# Minibinder design against a YafQ family toxin

The target is a type II toxin-antitoxin system YafQ family toxin from Fibrobacter sp.

Target sequence: MVYELIKTSRFKAGVKLARKRGLDISLLENVIEKLRLDQPLEAKHRNHELTGNFKGVWECHIQPDWLLLYLKKIFPTANHKSICFHYASHAY

Starting binder sequence: DPYRKQKEFTVRSGGRDYNVALVKRKDDDGNVDMTAYVKEKDDDFSSVVASPVTPENVVEKIVELIEELQ

Folding the sequences together gives this model.
């Protein structure tokens, strides 16, 4: 199963900030590729779905202090699946 | 998970409602980490996060996250 990728303006801004901070963008790209291919992430990425009012939002750790938020969407009208990366945050 | 505590509430700002979640976890050493999540109530694509947060800065961090969505 292959997801179509959607990257929001907030995600792109987070990537730009990560690049400015010298973070290794290839680590993020490797995780995104596995998610695109619907492949399991390694345990170290602690991939999980949020709960409560945030149900449907997924979180994983690119690195322990570098968080990625994303959603998986099915578009029945277009008969396809997409994955939307909408936030990447690095804590200092 | 017995090491995970979550509290949720709503904040109204700038004419919009925001859902907030505060999540506390203990690590294996007994240290407590806290994470704040914010989203606009009716927008699934608006989730933002700050981690770690502390009791001393959590209000400031929540305000910053709300401003990021505005």
């Amino acid at each position: 199963m292959v997801y179509e990728l959607i990257k929001t303006s907030r995600f792109k801004a987070g990537v730009k900030l990560a690049r400015k901070r010298g973070l290794d963008i290839s680590l993020l790209e490797n995780v995104i590729e596995k998610l695109r291919l619907d492949q399991p992430l390694e345990a170290k990425h602690r991939n999980h779905e949020l709960t409560g009012n945030f149900k449907g939002v997924w979180e994983c750790h690119i690195q322990p202090d570098w968080l990625l938020l994303y959603l998986k969407k099915i578009f029945p009208t277009a008969n396809h699946k997409s994955i939307c990366f909408h936030y990447a945050s690095h804590a200092y | 998970d017995p090491y995970r505590k979550q509290k949720e509430f709503t904040v109204r700002s700038g004419g919009r409602d925001y859902n907030v979640a505060l999540v506390k976890r203990k690590d294996d050493d007994g240290n407590v980490d806290m994470t704040a999540y914010v989203k606009e109530k009716d927008d699934d694509f608006s989730s933002v996060v700050a981690s770690p947060v502390t009791p001393e800065n959590v209000v400031e961090k929540i305000v910053e996250l709300i401003e990021e969505l505005q």

All structures and binding effects here are model predictions, and experiments could show something different.

## 1. V20→Y

With V20→Y, predicted affinity is far lower than for the starting design. The binder's V20, on its second strand, only grazes the target's F54, and the mutant has no reliable pose. The large ring may not fit here, though so faint a contact explains little.

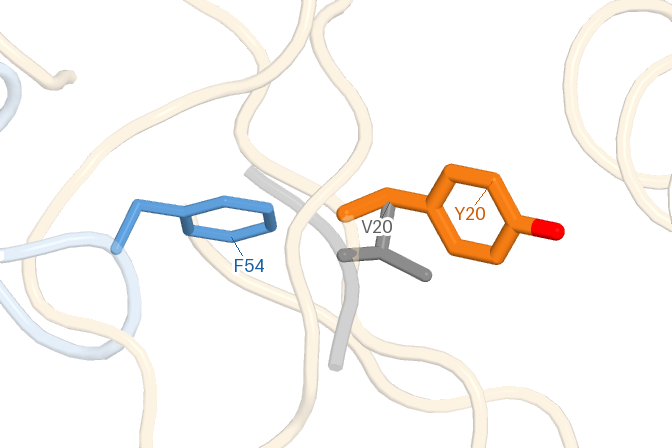
V20→Y near target F54, with the old side chain in gray, the new one in orange and target residues in blue. Throughout, dashed lines are the polar contacts of just the one model drawn; only those that persist from model to model count as bonds in the text.

## 2. N19→L + V49→T

This design ranks worse. On the binder, L19 lies against target N53 and F54 just as N19 does. T49, on the fourth strand, trades valine's packing with target L67, L69 and Y87 for a hydrogen bond to R10. The pose shifts, and binder V48 and E68 lose their packing and hydrogen bond, respectively, with target Y87. A hydroxyl may suit this nonpolar patch poorly, but neither mutation is tested alone.

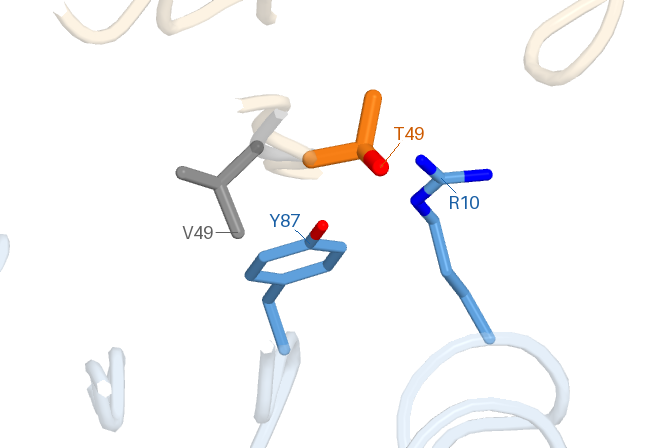
V49→T beside target R10 and Y87.

## 3. E8→L + R25→Y

Computed binding drops sharply for E8→L + R25→Y, and no trustworthy pose emerges. Binder E8, on the first strand, hydrogen-bonds to the backbone and side chain of target N53, which leucine cannot do. Replacing binder R25 removes a positive charge close to target R46, which should in principle help. That makes E8→L the likelier cause, though the pair leaves this open.

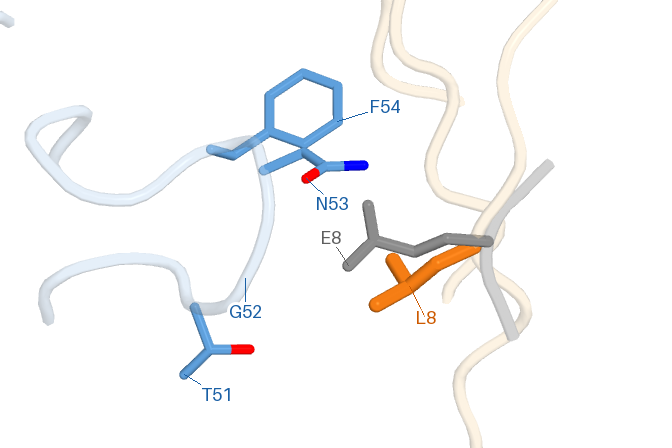
E8→L beside target T51, G52, N53 and F54.

## 4. Y37→M + F45→Q

The pair brings a large predicted loss. Binder Y37, on the third strand, rests against target L50, F54 and E59 and hydrogen-bonds to E59. Binder F45, in a loop, lies on target L71, K73 and C84. With both rings gone, the binder cannot be placed reliably, and either change could be responsible.

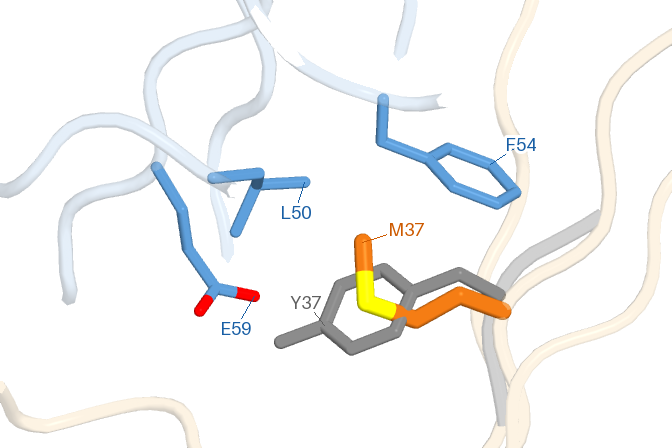
Y37→M with target L50, F54 and E59.

## 5. K39→T + S46→D

This design ranks far worse and has no dependable pose. Threonine may be too short to cover target F54 as the long chain of binder K39 does. Binder S46, in the loop, only brushes target R10, and an acid near that arginine evidently does not rescue the pair. The two effects cannot be separated.

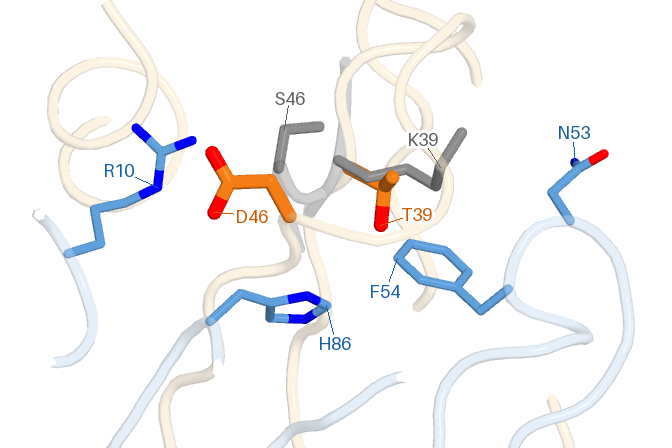
K39→T + S46→D with target R10, N53, F54 and H86.

## 6. F45→Q

On its own, F45→Q makes predicted affinity much lower, leaving the pose uncertain. A polar amide is probably a poor substitute for the ring that covers target L71, C84 and the chain of K73. This mutation could therefore account for the loss in design 4 by itself.

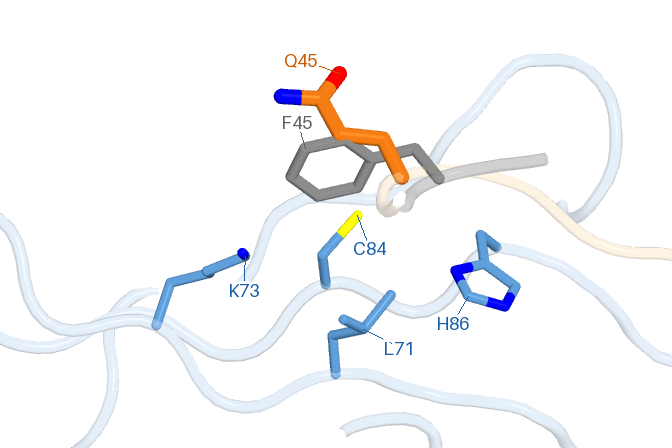
F45→Q near target L71, K73, C84 and H86.

## 7. S47→G

A large predicted loss follows S47→G. Binder S47 sits in the loop against target V57, and the glycine version finds no clear pose. Glycine removes the side chain and frees the backbone, so a looser loop may matter more than that small contact.

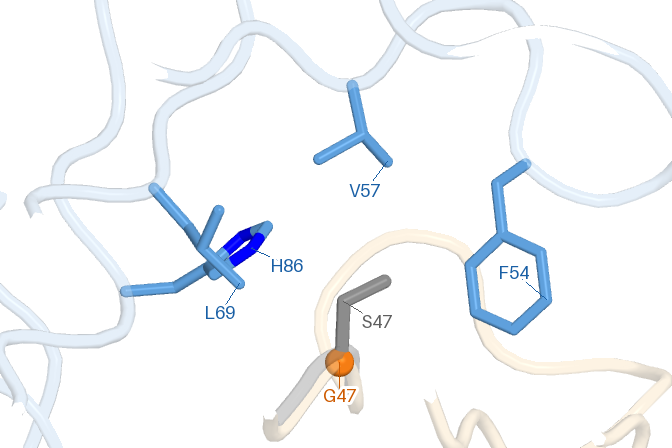
S47→G among target F54, V57, L69 and H86.

## 8. E8→Y + V48→F

Computed binding goes far down with these mutations, and the binder's placement becomes unreliable. Tyrosine replaces the carboxylate that bonds to target N53, while phenylalanine adds bulk where the binder's loop residue V48 meets target Y87. Lost hydrogen bonds, crowding or both could be the cause.

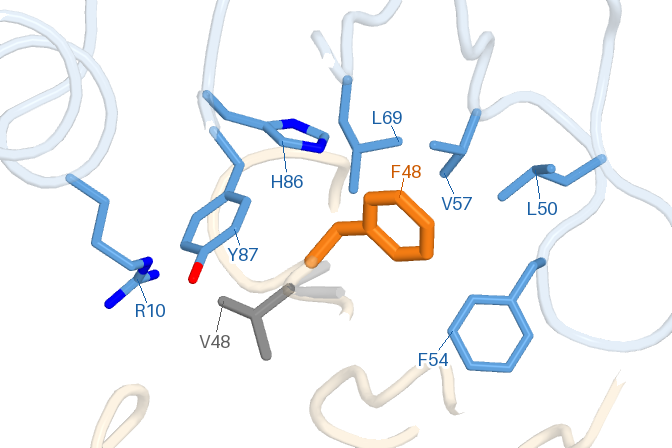
V48→F amid target R10, L50, F54, V57, L69, H86 and Y87.

## 9. Y37→I

Y37→I ranks far worse, with no credible pose. Isoleucine is hydrophobic, but it has no hydroxyl for target E59. Being short and branched next to the backbone, it probably also covers target L50 and F54 less well than tyrosine.

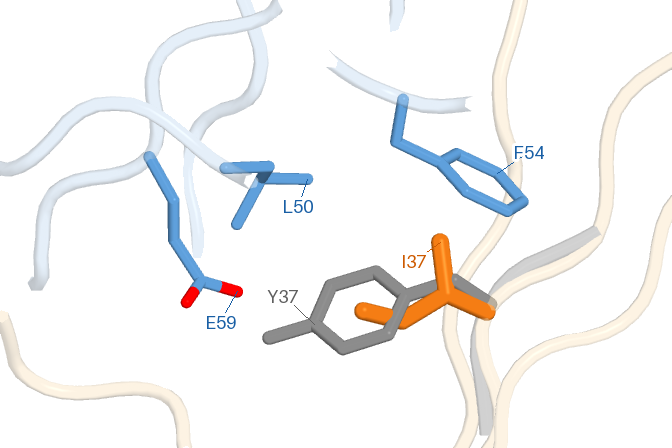
Y37→I facing target L50, F54 and E59.

## 10. S51→L

Predicted affinity is about the same with S51→L. On the binder's fourth strand, S51 skims target L67 and A91, and leucine likewise only skims L67, S89 and H90. As the pose shifts, binder R4 and Q6 gain contacts with target H48 and T51, while binder F45, V48 and V49 lose some packing. These changes may cancel out, and the starting design remains the best design so far.

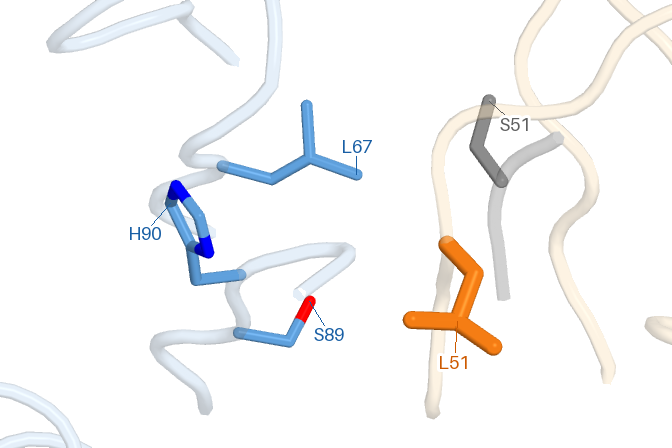
S51→L near target L67, S89 and H90.

## 11. E8→D + S47→D

This pair gives a large predicted loss and no settled pose. Aspartate keeps the charge of binder E8 but may be too short to reach target N53. At binder position 47, it puts a charge beside the nonpolar target V57. Either could be costly.

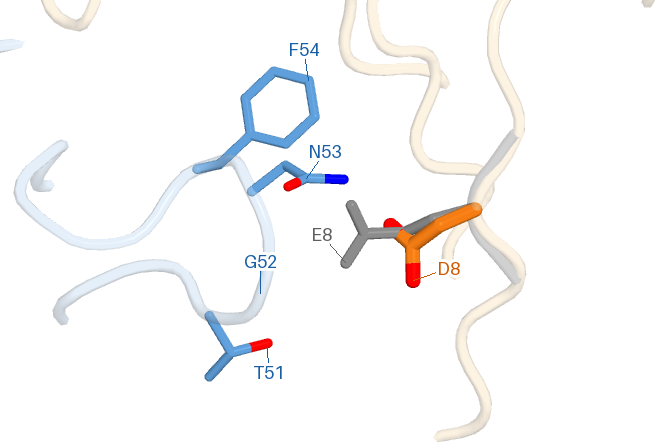
E8→D beside target T51, G52, N53 and F54.

## 12. S46→G

Computed binding goes down with S46→G. The binder residue merely swaps a glancing contact with target R10 for one with H86, so contacts do not explain the result. As at position 47, glycine may make the loop too flexible.

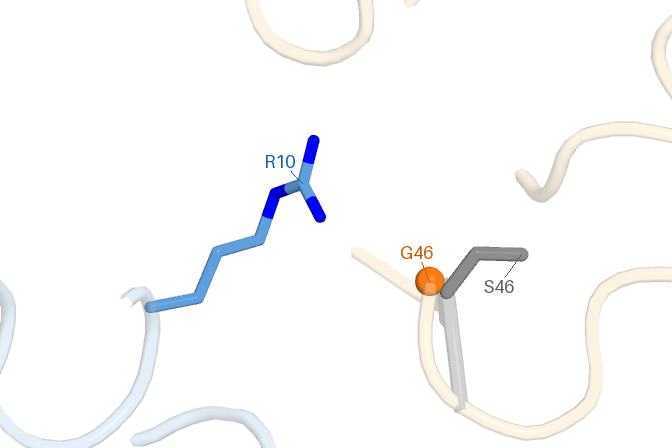
S46→G near target R10.

## 13. F45→L

F45→L ranks better and becomes the best design so far, on which the next designs build. Leucine keeps the packing with target L71 and C84 and gives up K73, while neighboring binder D44 now also touches L71. Taken with F45→Q, this suggests that the site wants a nonpolar side chain but does not need a ring.

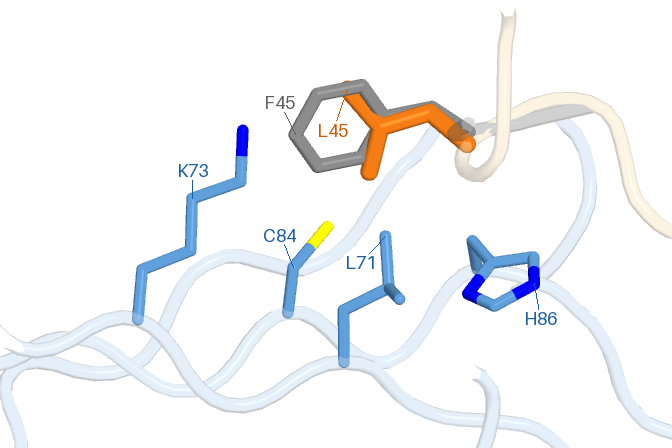
F45→L near target L71, K73, C84 and H86.

## 14. Y37→E

Predicted affinity is far lower with Y37→E than for design 13, and the pose is undetermined. Glutamate replaces a hydrogen-bond donor to target E59 with a like charge, and it offers little nonpolar surface to L50 and F54. Both changes plausibly hurt.

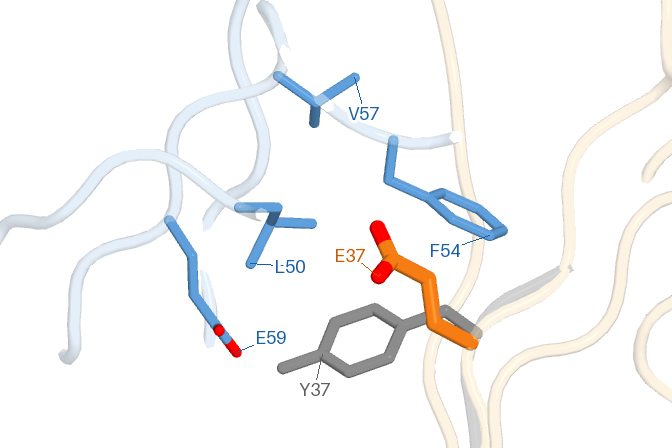
Y37→E facing target L50, F54, V57 and E59.

## 15. A50→E

The result of A50→E is a predicted loss. Binder A50, on the fourth strand, has no consistent target contact. Glutamate forms a salt bridge and a backbone hydrogen bond with target R10 and leans on L69 and Y87. The binder shifts, however, and although its R4 and Q6 gain hydrogen bonds, its Y37, D44 and L45 lose packing with target E59, L71 and C84, respectively. That rearrangement, or a charge beside a nonpolar patch, may outweigh the salt bridge.

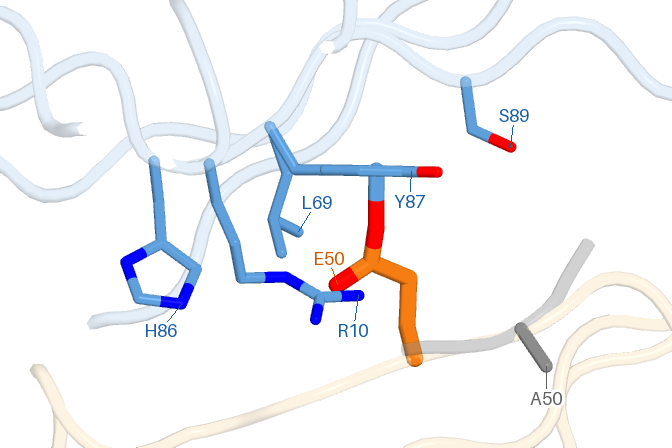
A50→E with target R10, L69, H86, Y87 and S89.

## 16. S47→L + S51→K

This design ranks about level with design 13 and is not carried forward. In design 13, binder S47 touches target F54 and V57 and hydrogen-bonds to H86. L47 instead makes a backbone hydrogen bond to target R10, while binder K51 only grazes target L67. The shifted pose adds contacts for binder R4 and Q6 and removes some for D44, L45 and V48. Serine itself thus seems dispensable at 47, at least in this pair.

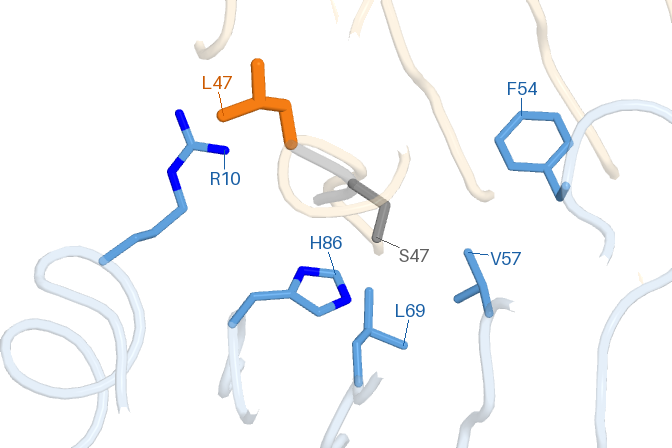
S47→L among target R10, F54, V57, L69 and H86.

## 17. Y37→L

With Y37→L, computed binding goes down, though less steeply than with isoleucine or glutamate. Leucine still covers target L50 and F54 but loses both the packing and the hydrogen bond with E59. The pose moves, adding contacts for binder R4 and Q6 and costing some for D44, L45 and S47. Leucine appears to do only the nonpolar part of tyrosine's job.

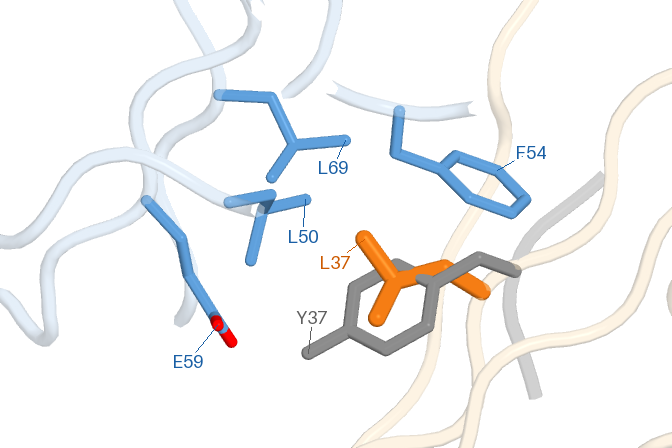
Y37→L facing target L50, F54, E59 and L69.

## 18. R25→Y + K39→L

R25→Y + K39→L gives a large predicted gain over design 13, and both mutations are kept. Binder Y25 lies against target R46, replacing a like-charge pairing with packing. Binder L39 keeps the contact with target F54 without lysine's charge. The pose shifts, with binder R4 and Q6 gaining hydrogen bonds to the backbone of target R46 and T51, while binder D44, L45 and S47 lose some packing. Similar shifts occur in designs that do not improve, so the new side chains probably matter more, though their shares are unknown. The result also supports E8→L as the problem in design 3.

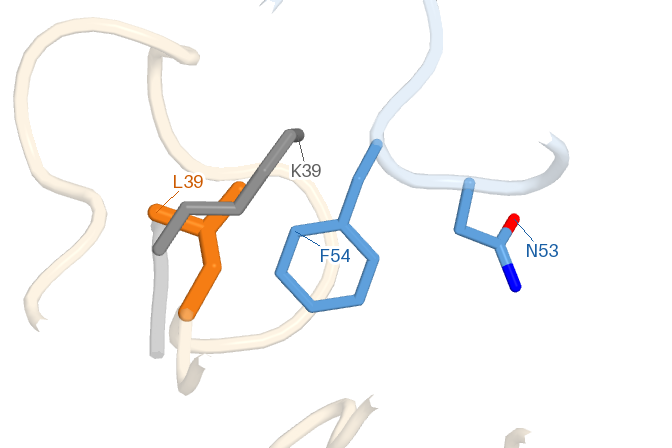
K39→L beside target N53 and F54.

## The final design

Design 18 is the best overall, carrying R25→Y + K39→L + F45→L. It ranks far better than the start, and its interface is predicted with confidence.

Final binder sequence: DPYRKQKEFTVRSGGRDYNVALVKYKDDDGNVDMTAYVLEKDDDLSSVVASPVTPENVVEKIVELIEELQ

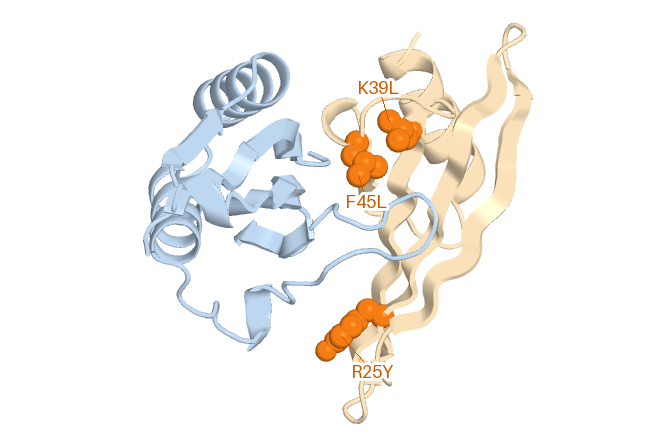
The final complex, with the target in pale blue, the binder in pale orange and the side chains that differ from the start as orange spheres.

## What the predictions favor

The predictions favor nonpolar cover for target L50, F54, V57, L69 and L71, with polar partners around it. Tyrosine is preferred at binder position 37, where it both packs and hydrogen-bonds to target E59. At 45, leucine does better than phenylalanine and far better than glutamine. Tyrosine at 25, against target R46, and leucine at 39, against target F54, are favored together.

In the final model, binder R4, Q6 and E8 hydrogen-bond along the target loop from R46 to N53, and binder D33 and E68 form salt bridges with target R46 and R10. Binder V48, V49, A50 and P52 add packing from target F54 across to L67, L69 and Y87. Keeping E8, V48 and V49 looks prudent, though they are only ever changed in pairs. Position 51 tolerates leucine, and lysine within a pair.

The predictions argue against glycine at binder positions 46 and 47, tyrosine at 20, and glutamate at 37 or 50. A positive charge facing target R46 is probably also best avoided.